# Fitting a minibinder to an Elizabethkingia oxidoreductase

Our target was an NAD(P)H-dependent oxidoreductase from Elizabethkingia. Its binding site consisted of a beta strand flanked by helices and loops.

Here is the target sequence, possibly one domain of the protein: MLRHKNIVFQFPFYWYTMPAILKHWFDLVLEYGFAYGSTGDKLRGKNFIPSFTVGSAENEYKTLGEHHFRIPEFCKNLERTAYYTQMNYIEPFYFHGTSLNAGYTEDEVKNKAKDQAGKLAELLKTLE

And here is the 63-residue starting binder: LKVIIIADFGNGKYDRVAFVESLEEAKKKLDKFIIDTYKVINGKPVEDIDDIISIEEVFEELQ

In silico complex, binder last:
Amino acid sequence: MLRHKNIVFQFPFYWYTMPAILKHWFDLVLEYGFAYGSTGDKLRGKNFIPSFTVGSAENEYKTLGEHHFRIPEFCKNLERTAYYTQMNYIEPFYFHGTSLNAGYTEDEVKNKAKDQAGKLAELLKTLE
Amino acid sequence: LKVIIIADFGNGKYDRVAFVESLEEAKKKLDKFIIDTYKVINGKPVEDIDDIISIEEVFEELQ
């Protein structure tokens, strides 16, 4: 039986991680005997593909910006989760500026979304 | 090609799961989910389309 090999997690970056509904999904699906533990190899070899958006501008996620750290530094928990459950962690796809306060127009955000979707589709092509 | 896209829109109300089998479908769904998320977080209207699939169905597709 063919199984879905690629899992894309799409979410806005809230409080330096995923929002509650997606986290609840993780808490329920990543259980002993399925995702980890002695018989917990059911996710082994699947591609763990984070895809998210960031409300504020990129320069706020730097040492001198409001958030102090770069986005990849906040992704350590995602990467460790993928490792623990034997999945292949894919470097996240993300773009900045989805909050209206960041000053981008809706058309600019639509272009960024199209670009991210396109880049992720190109990755999926290489994973076949 | 088989892809599961699991989207949380960040408002505590909506999520979407899509099972896609082509690159073109994956790109279209992801683009739509990103834009819907943008609309939700900024209080803009989004079509209320229910694509939610049960946790049990996700387990089956992951097998």
């Amino acid at each position: 039986m063919l199984r879905h090999k690629n899992i894309v997690f799409q979410f806005p970056f809230y409080w330096y991680t995923m929002p509650a509904i997606l986290k609840h999904w993780f808490d329920l699906v990543l259980e002993y005997g399925f995702a980890y533990g002695s018989t917990g190899d059911k996710l082994r070899g699947k591609n763990f593909i984070p895809s998210f958006t960031v409300g504020s501008a990129e320069n706020e996620y730097k040492t001198l910006g409001e958030h102090h750290f770069r986005i990849p530094e906040f992704c350590k928990n995602l990467e460790r989760t993928a490792y623990y459950t034997q999945m292949n962690y894919i470097e996240p796809f993300y773009f900045h500026g989805t909050s209206l306060n960041a000053g981008y127009t809706e058309d600019e955000v639509k272009n960024k979304a199209k670009d991210q979707a396109g880049k992720l589709a190109e990755l999926l092509k290489t994973l076949e | 090609l088989k892809v599961i896209i699991i989207a949380d829109f960040g408002n505590g109300k909506y999520d979407r799961v899509a099972f896609v089998e082509s690159l073109e479908e994956a790109k279209k769904k992801l683009d739509k989910f990103i834009i819907d998320t943008y609309k939700v977080i900024n209080g803009k209207p989004v079509e209320d389309i229910d694509d939610i699939i049960s946790i049990e169905e996700v387990f089956e597709e992951l097998q």

Every structure and effect on binding I'll describe was a computer prediction, not a measurement.

The binder's first strand paired with the target strand around N6 to Q10. Its first helix lay along the target helix bearing A113, A117 and L120, and its second covered target W25 and V29. A script made each candidate by mutating the current lead, the best binder so far.

## The central strand and its flanking helices

The first candidate carried I6->T, I34->W and E61->Y. Given these mutations, predicted binding dropped sharply. Binder I6 had rested against target F9 and W25, binder I34 against target F95 and A113, and binder E61 had hydrogen-bonded to target H4. The mutant could not be placed reliably, so lost hydrophobic contact and crowding by tryptophan are only guesses.

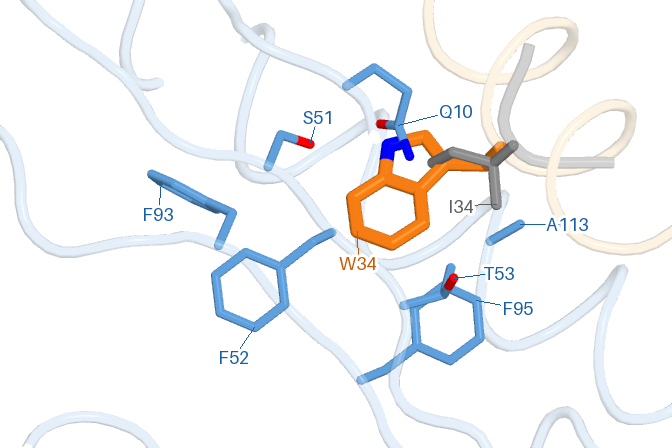
Binder I34->W near target Q10, F95 and A113, with the old side chain gray, the new one orange and target residues blue. Each close-up shows one of several predicted models, with close polar atoms joined by dashes; the discussion ignores those that don't recur across predictions.

After D31->E, F33->L and L62->M, computed affinity was about unchanged. Binder E31 reached target K114, while position 33 remained marginal. Methionine 62 traded leucine's contacts with target I7, L43 and K46 for W25 and V29, perhaps an even exchange. The starting design stayed the current lead.

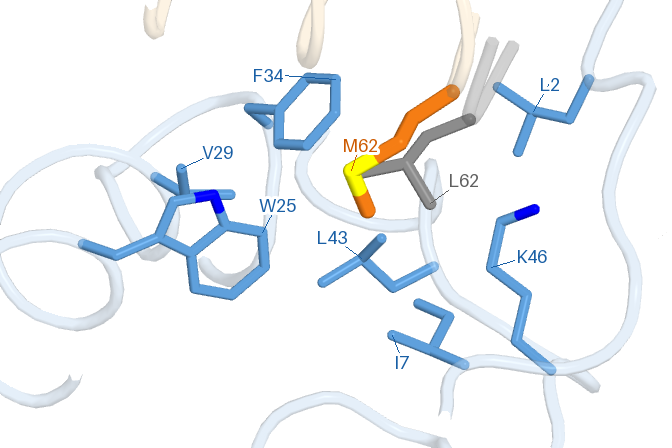
Binder L62->M among target I7, W25, V29, L43 and K46.

N42->S, E61->K and Q63->R likely left complex formation about as it was. Hydrogen bonds disappeared from binder 42 to the backbone of target T98 and L100, from binder 61 to target H4, and from binder 63 to target R3. The replacements only grazed the target, so I'd infer those bonds contributed little.

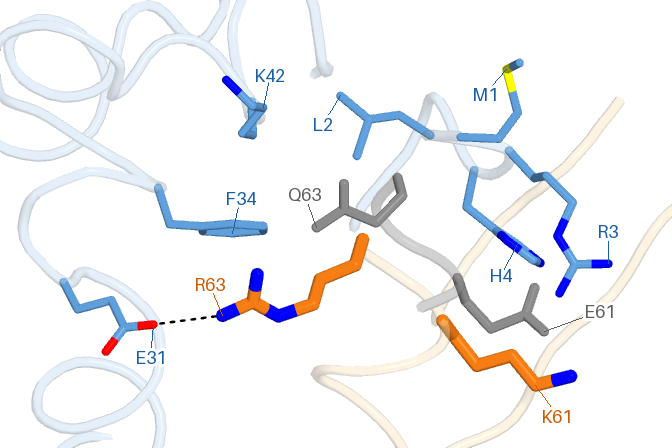
Binder Q63->R and E61->K near target R3, H4 and F34.

## Along the first helix and the loop beyond

If I had to sum up the prediction for A7->F, L30->F and F59->L, it'd be much worse. Binder 7 still touched target Q10, and binder 59 still met target V29 and F34. The ring at 30 kept target A117 and L120 but exchanged Q10 for V8 and L124. Either new ring may have crowded the interface.

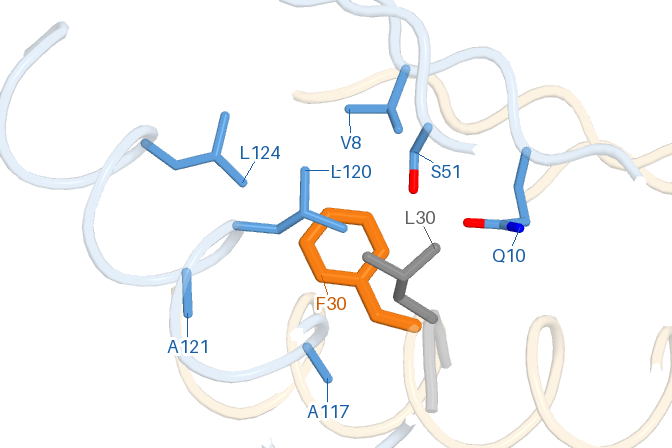
Binder L30->F beside target V8, Q10, A117, L120 and L124.

Think of N42->F as a large downgrade to modelled binding. Phenylalanine lay against target L100 and V109, giving up asparagine's hydrogen bonds. Serine had lost those bonds without evident cost, so bulk is the likelier explanation. Consistent with a displaced helix, binder I34 lost target F95, and binder I35 lost target K110 and A113.

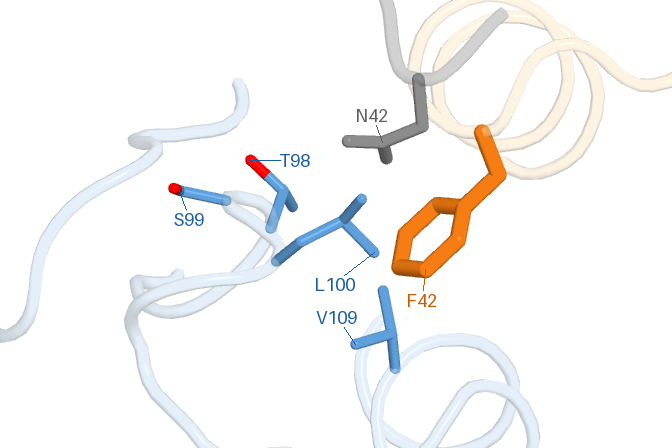
Binder N42->F near target T98, L100 and V109.

With V46->I, predicted binding rose, and this candidate became the current lead. Neither side chain at this loop position touched the target consistently, so direct contacts don't explain the gain. Elsewhere, binder K2 added backbone pairing with target K5, but that had also appeared in candidates that did not improve.

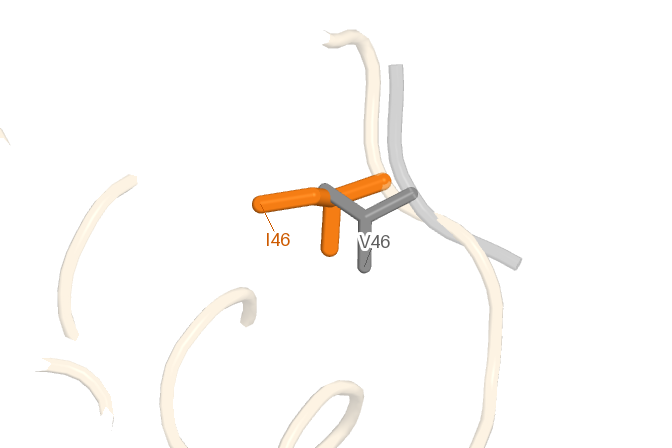
Binder V46->I, with no target residue near enough to draw.

Expected affinity after K27->N and L30->F was greatly reduced. Lysine's long chain had spanned target A117, G118 and A121, whereas asparagine reached only A121. Phenylalanine 30 again extended to target L124. That ring had now featured in two large losses, though never alone.

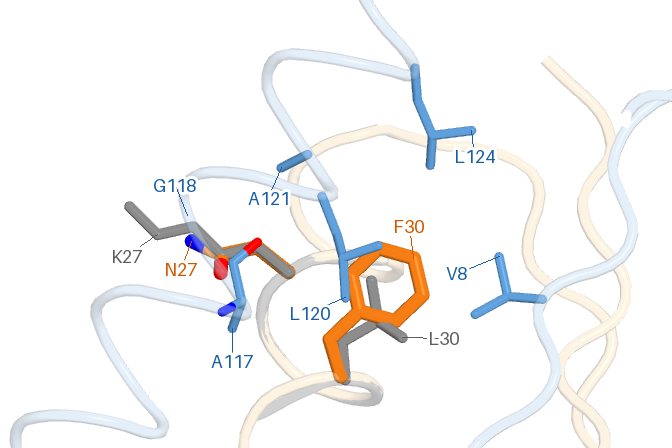
Binder L30->F and K27->N facing target A117, G118, L120, A121 and L124.

## Around target Q10 and E106

Y14->D, T37->Q and F59->I likely favored complex formation, and all three were carried forward. In the current lead, binder T37 had hydrogen-bonded to target Q10 and touched P12. The longer glutamine kept both, adding a hydrogen bond to target T53 and contact with F11. Binder 59 shifted from target V29 to W25 and L28, while binder 14 only brushed target I21 either way. Glutamine's reach is an appealing explanation, but it wasn't tested alone.

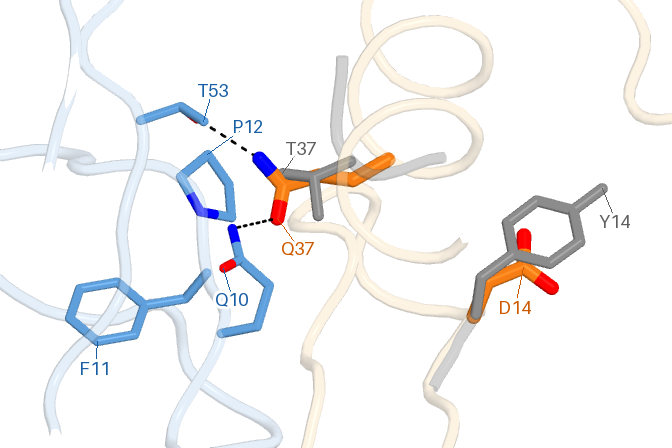
Binder T37->Q and Y14->D, with target Q10, F11, P12 and T53.

My word for I34->V with K39->R, going by the prediction, would be worse. Valine kept target Q10, F95 and A113 but lost Q116, and binder Q37 lost its bond to target T53. Arginine formed a salt bridge with target E106, which lysine had hardly reached. The new charge pair apparently couldn't offset a looser fit.

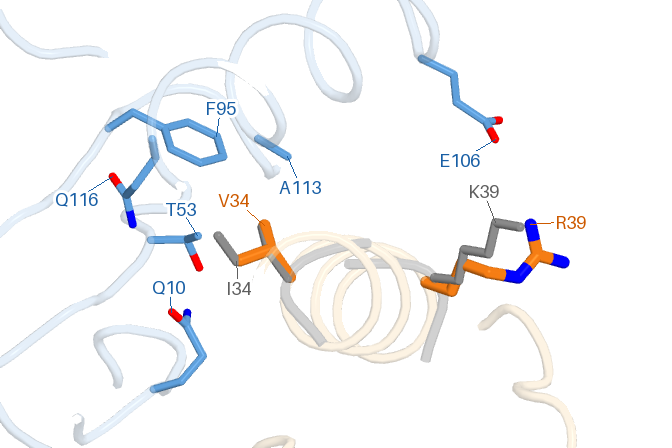
Binder I34->V and K39->R near target F95, E106, A113 and Q116.

You can regard Y38->F as neutral for computed binding, and it was not kept. Phenylalanine preserved tyrosine's contacts with target T98, E106 and V109 and added L100. This suggests that the ring did the work and the hydroxyl was dispensable.

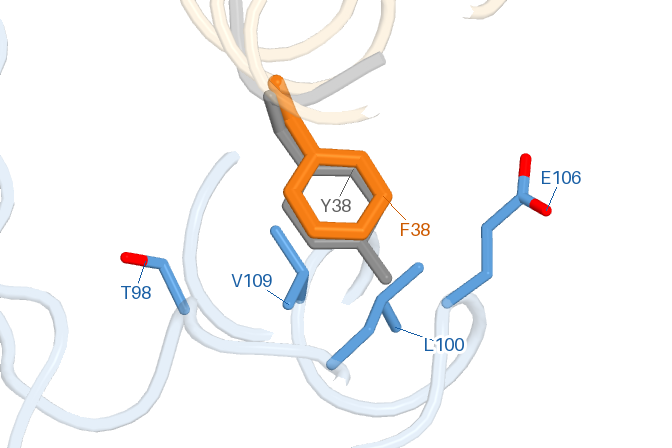
Binder Y38->F beside target T98, L100, E106 and V109.

Given L30->V, modelled binding dropped. Valine still met target A117 and L120 but fell short of Q10, and the bond from binder Q37 to target T53 disappeared again. A shorter, beta-branched residue probably filled this space less well, and it also suits a helix less than leucine does.

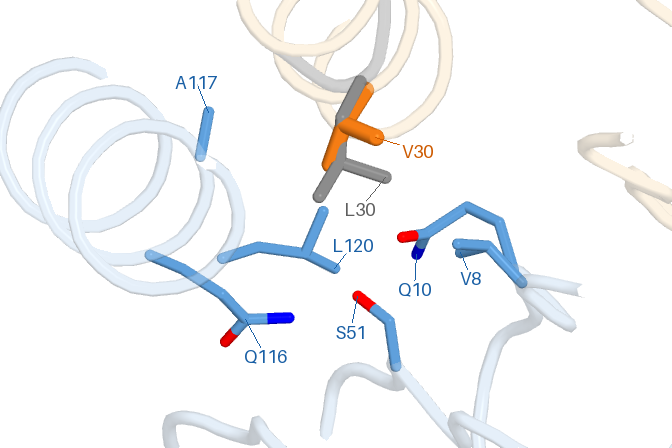
Binder L30->V near target Q10, A117 and L120.

## The second helix and the sheet

Predicted affinity after I55->L was reduced. Isoleucine had touched target I21 and W25, while leucine touched W25 and L28. Both are hydrophobic and equal in size, so the position of the branch plausibly mattered.

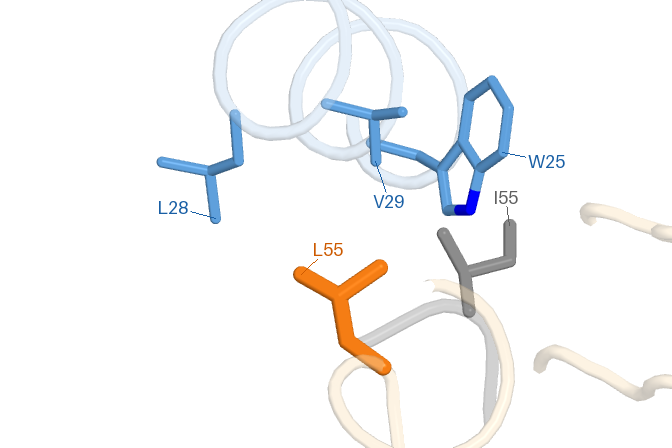
Binder I55->L near target W25, L28 and V29, with the old binder superimposed on the new pose.

A7->L with K13->I likely disfavored complex formation, and strongly. Binder 7 touched target Q10 before and after, and binder 13 stayed at the fringe of target I21. However, binder L30 lost target Q10 and binder D15 lost target I21. I suspect leucine needed more room than the paired strands allowed, though the loop mutation may have contributed.

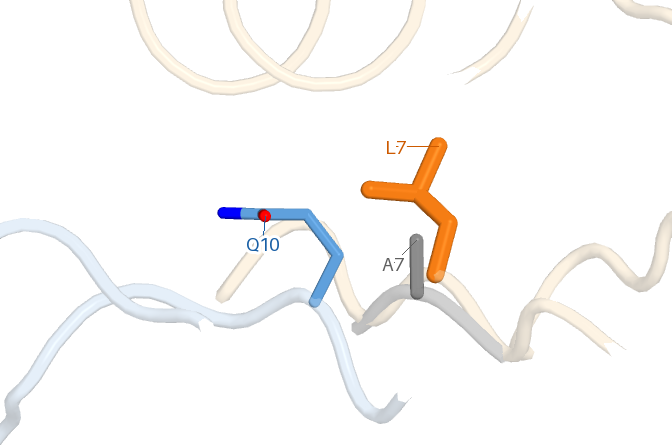
Binder A7->L next to target Q10.

For F19->Y with L62->I, the computed verdict in a word was better, and the pair joined the current lead. Both rings at 19 leaned on target H4. Leucine 62 had by then settled against target W25 and V29, while isoleucine met M1, V29 and F34. It may have fitted that hydrophobic patch more closely, but I can't divide the credit.

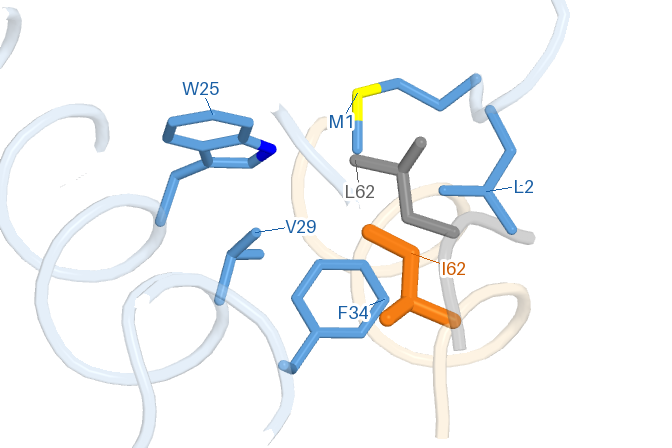
Binder L62->I among target M1, W25, V29 and F34.

## Where the first helix meets the paired strands

Think of A7->T, I35->E and Y38->Q as a major downgrade to predicted binding. Threonine added a hydrogen bond to the backbone of target Q10. Glutamine 38 bonded to target T53 and T98 but lost tyrosine's contact with E106. Glutamate 35 kept target K110 and lost A113. New hydrogen bonds must repay the cost of shedding water, and these may not have made up for the lost hydrophobic surface as well.

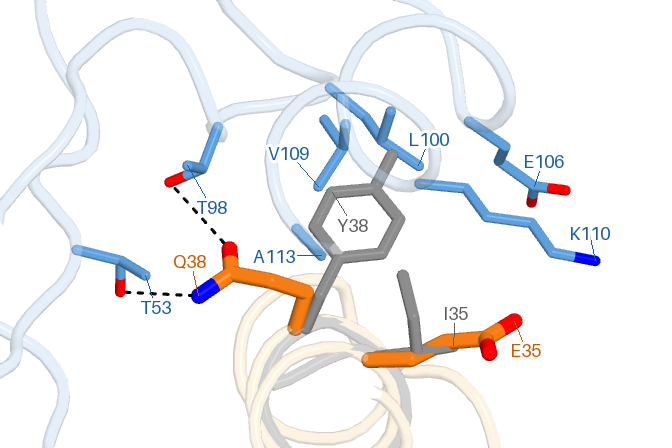
Binder Y38->Q and I35->E near target T53, T98, E106, K110 and A113.

With I6->W and I34->V, expected binding fell steeply. Position 6 kept its backbone bonds to target V8 and Q10, but its side chain left I7 and F9 for I21 and L22, still touching W25. Valine 34 again lost target Q116. Tryptophan may have been too large for isoleucine's niche, although the valine had also appeared in an earlier loss.

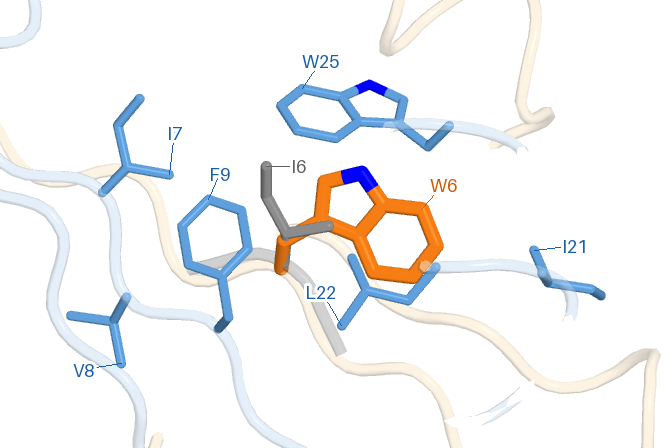
Binder I6->W among target I7, F9, I21, L22 and W25.

Modelled affinity after L30->Y was greatly reduced. Tyrosine kept target A117 and L120, lost Q10, reached V8 and hydrogen-bonded to S51 and Q116. This mutation came alone, so it was the clearest sign that an aromatic ring was probably too bulky here, whatever bonds it added.

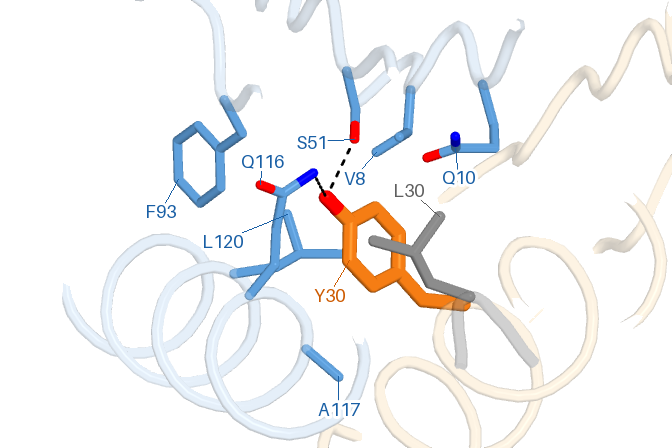
Binder L30->Y near target V8, S51, Q116, A117 and L120.

## The interface as a whole

The best design carried Y14->D, F19->Y, T37->Q, V46->I, F59->I and L62->I. It was predicted to bind far better than the start, with a confidently modelled interface.

Here is its sequence: LKVIIIADFGNGKDDRVAYVESLEEAKKKLDKFIIDQYKVINGKPIEDIDDIISIEEVIEEIQ

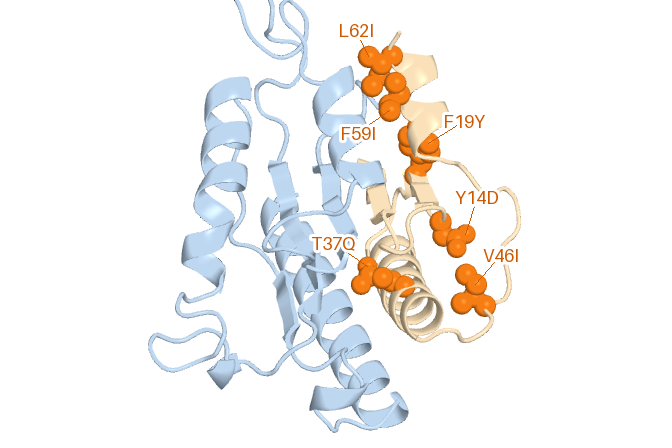
The final complex, with the target pale blue, the binder pale orange and side chains that differ from the start as orange spheres.

So what did this target want? The predictions favored a binder strand paired through positions 2, 4, 6 and 8, with isoleucine at 6 and a small alanine at 7. On the first helix, they favored leucine at 30, where both smaller and larger replacements lost ground. Evidence from combined mutations supported lysine at 27, isoleucines at 34 and 35, glutamine at 37 reaching target Q10 and T53, and an aromatic ring at 38. On the second helix, they favored isoleucines at 55, 59 and 62, covering the hydrophobic patch around target W25, though only 55 was tested alone.

They argued against aromatic rings at binder 30 and 42 and, less directly, against extra bulk at 6, 7 and 34 or polar replacements at 35 and 38. Above all, they favored side chains that fitted the available space, since extra hydrogen bonds or a salt bridge did not rescue an apparently poor fit.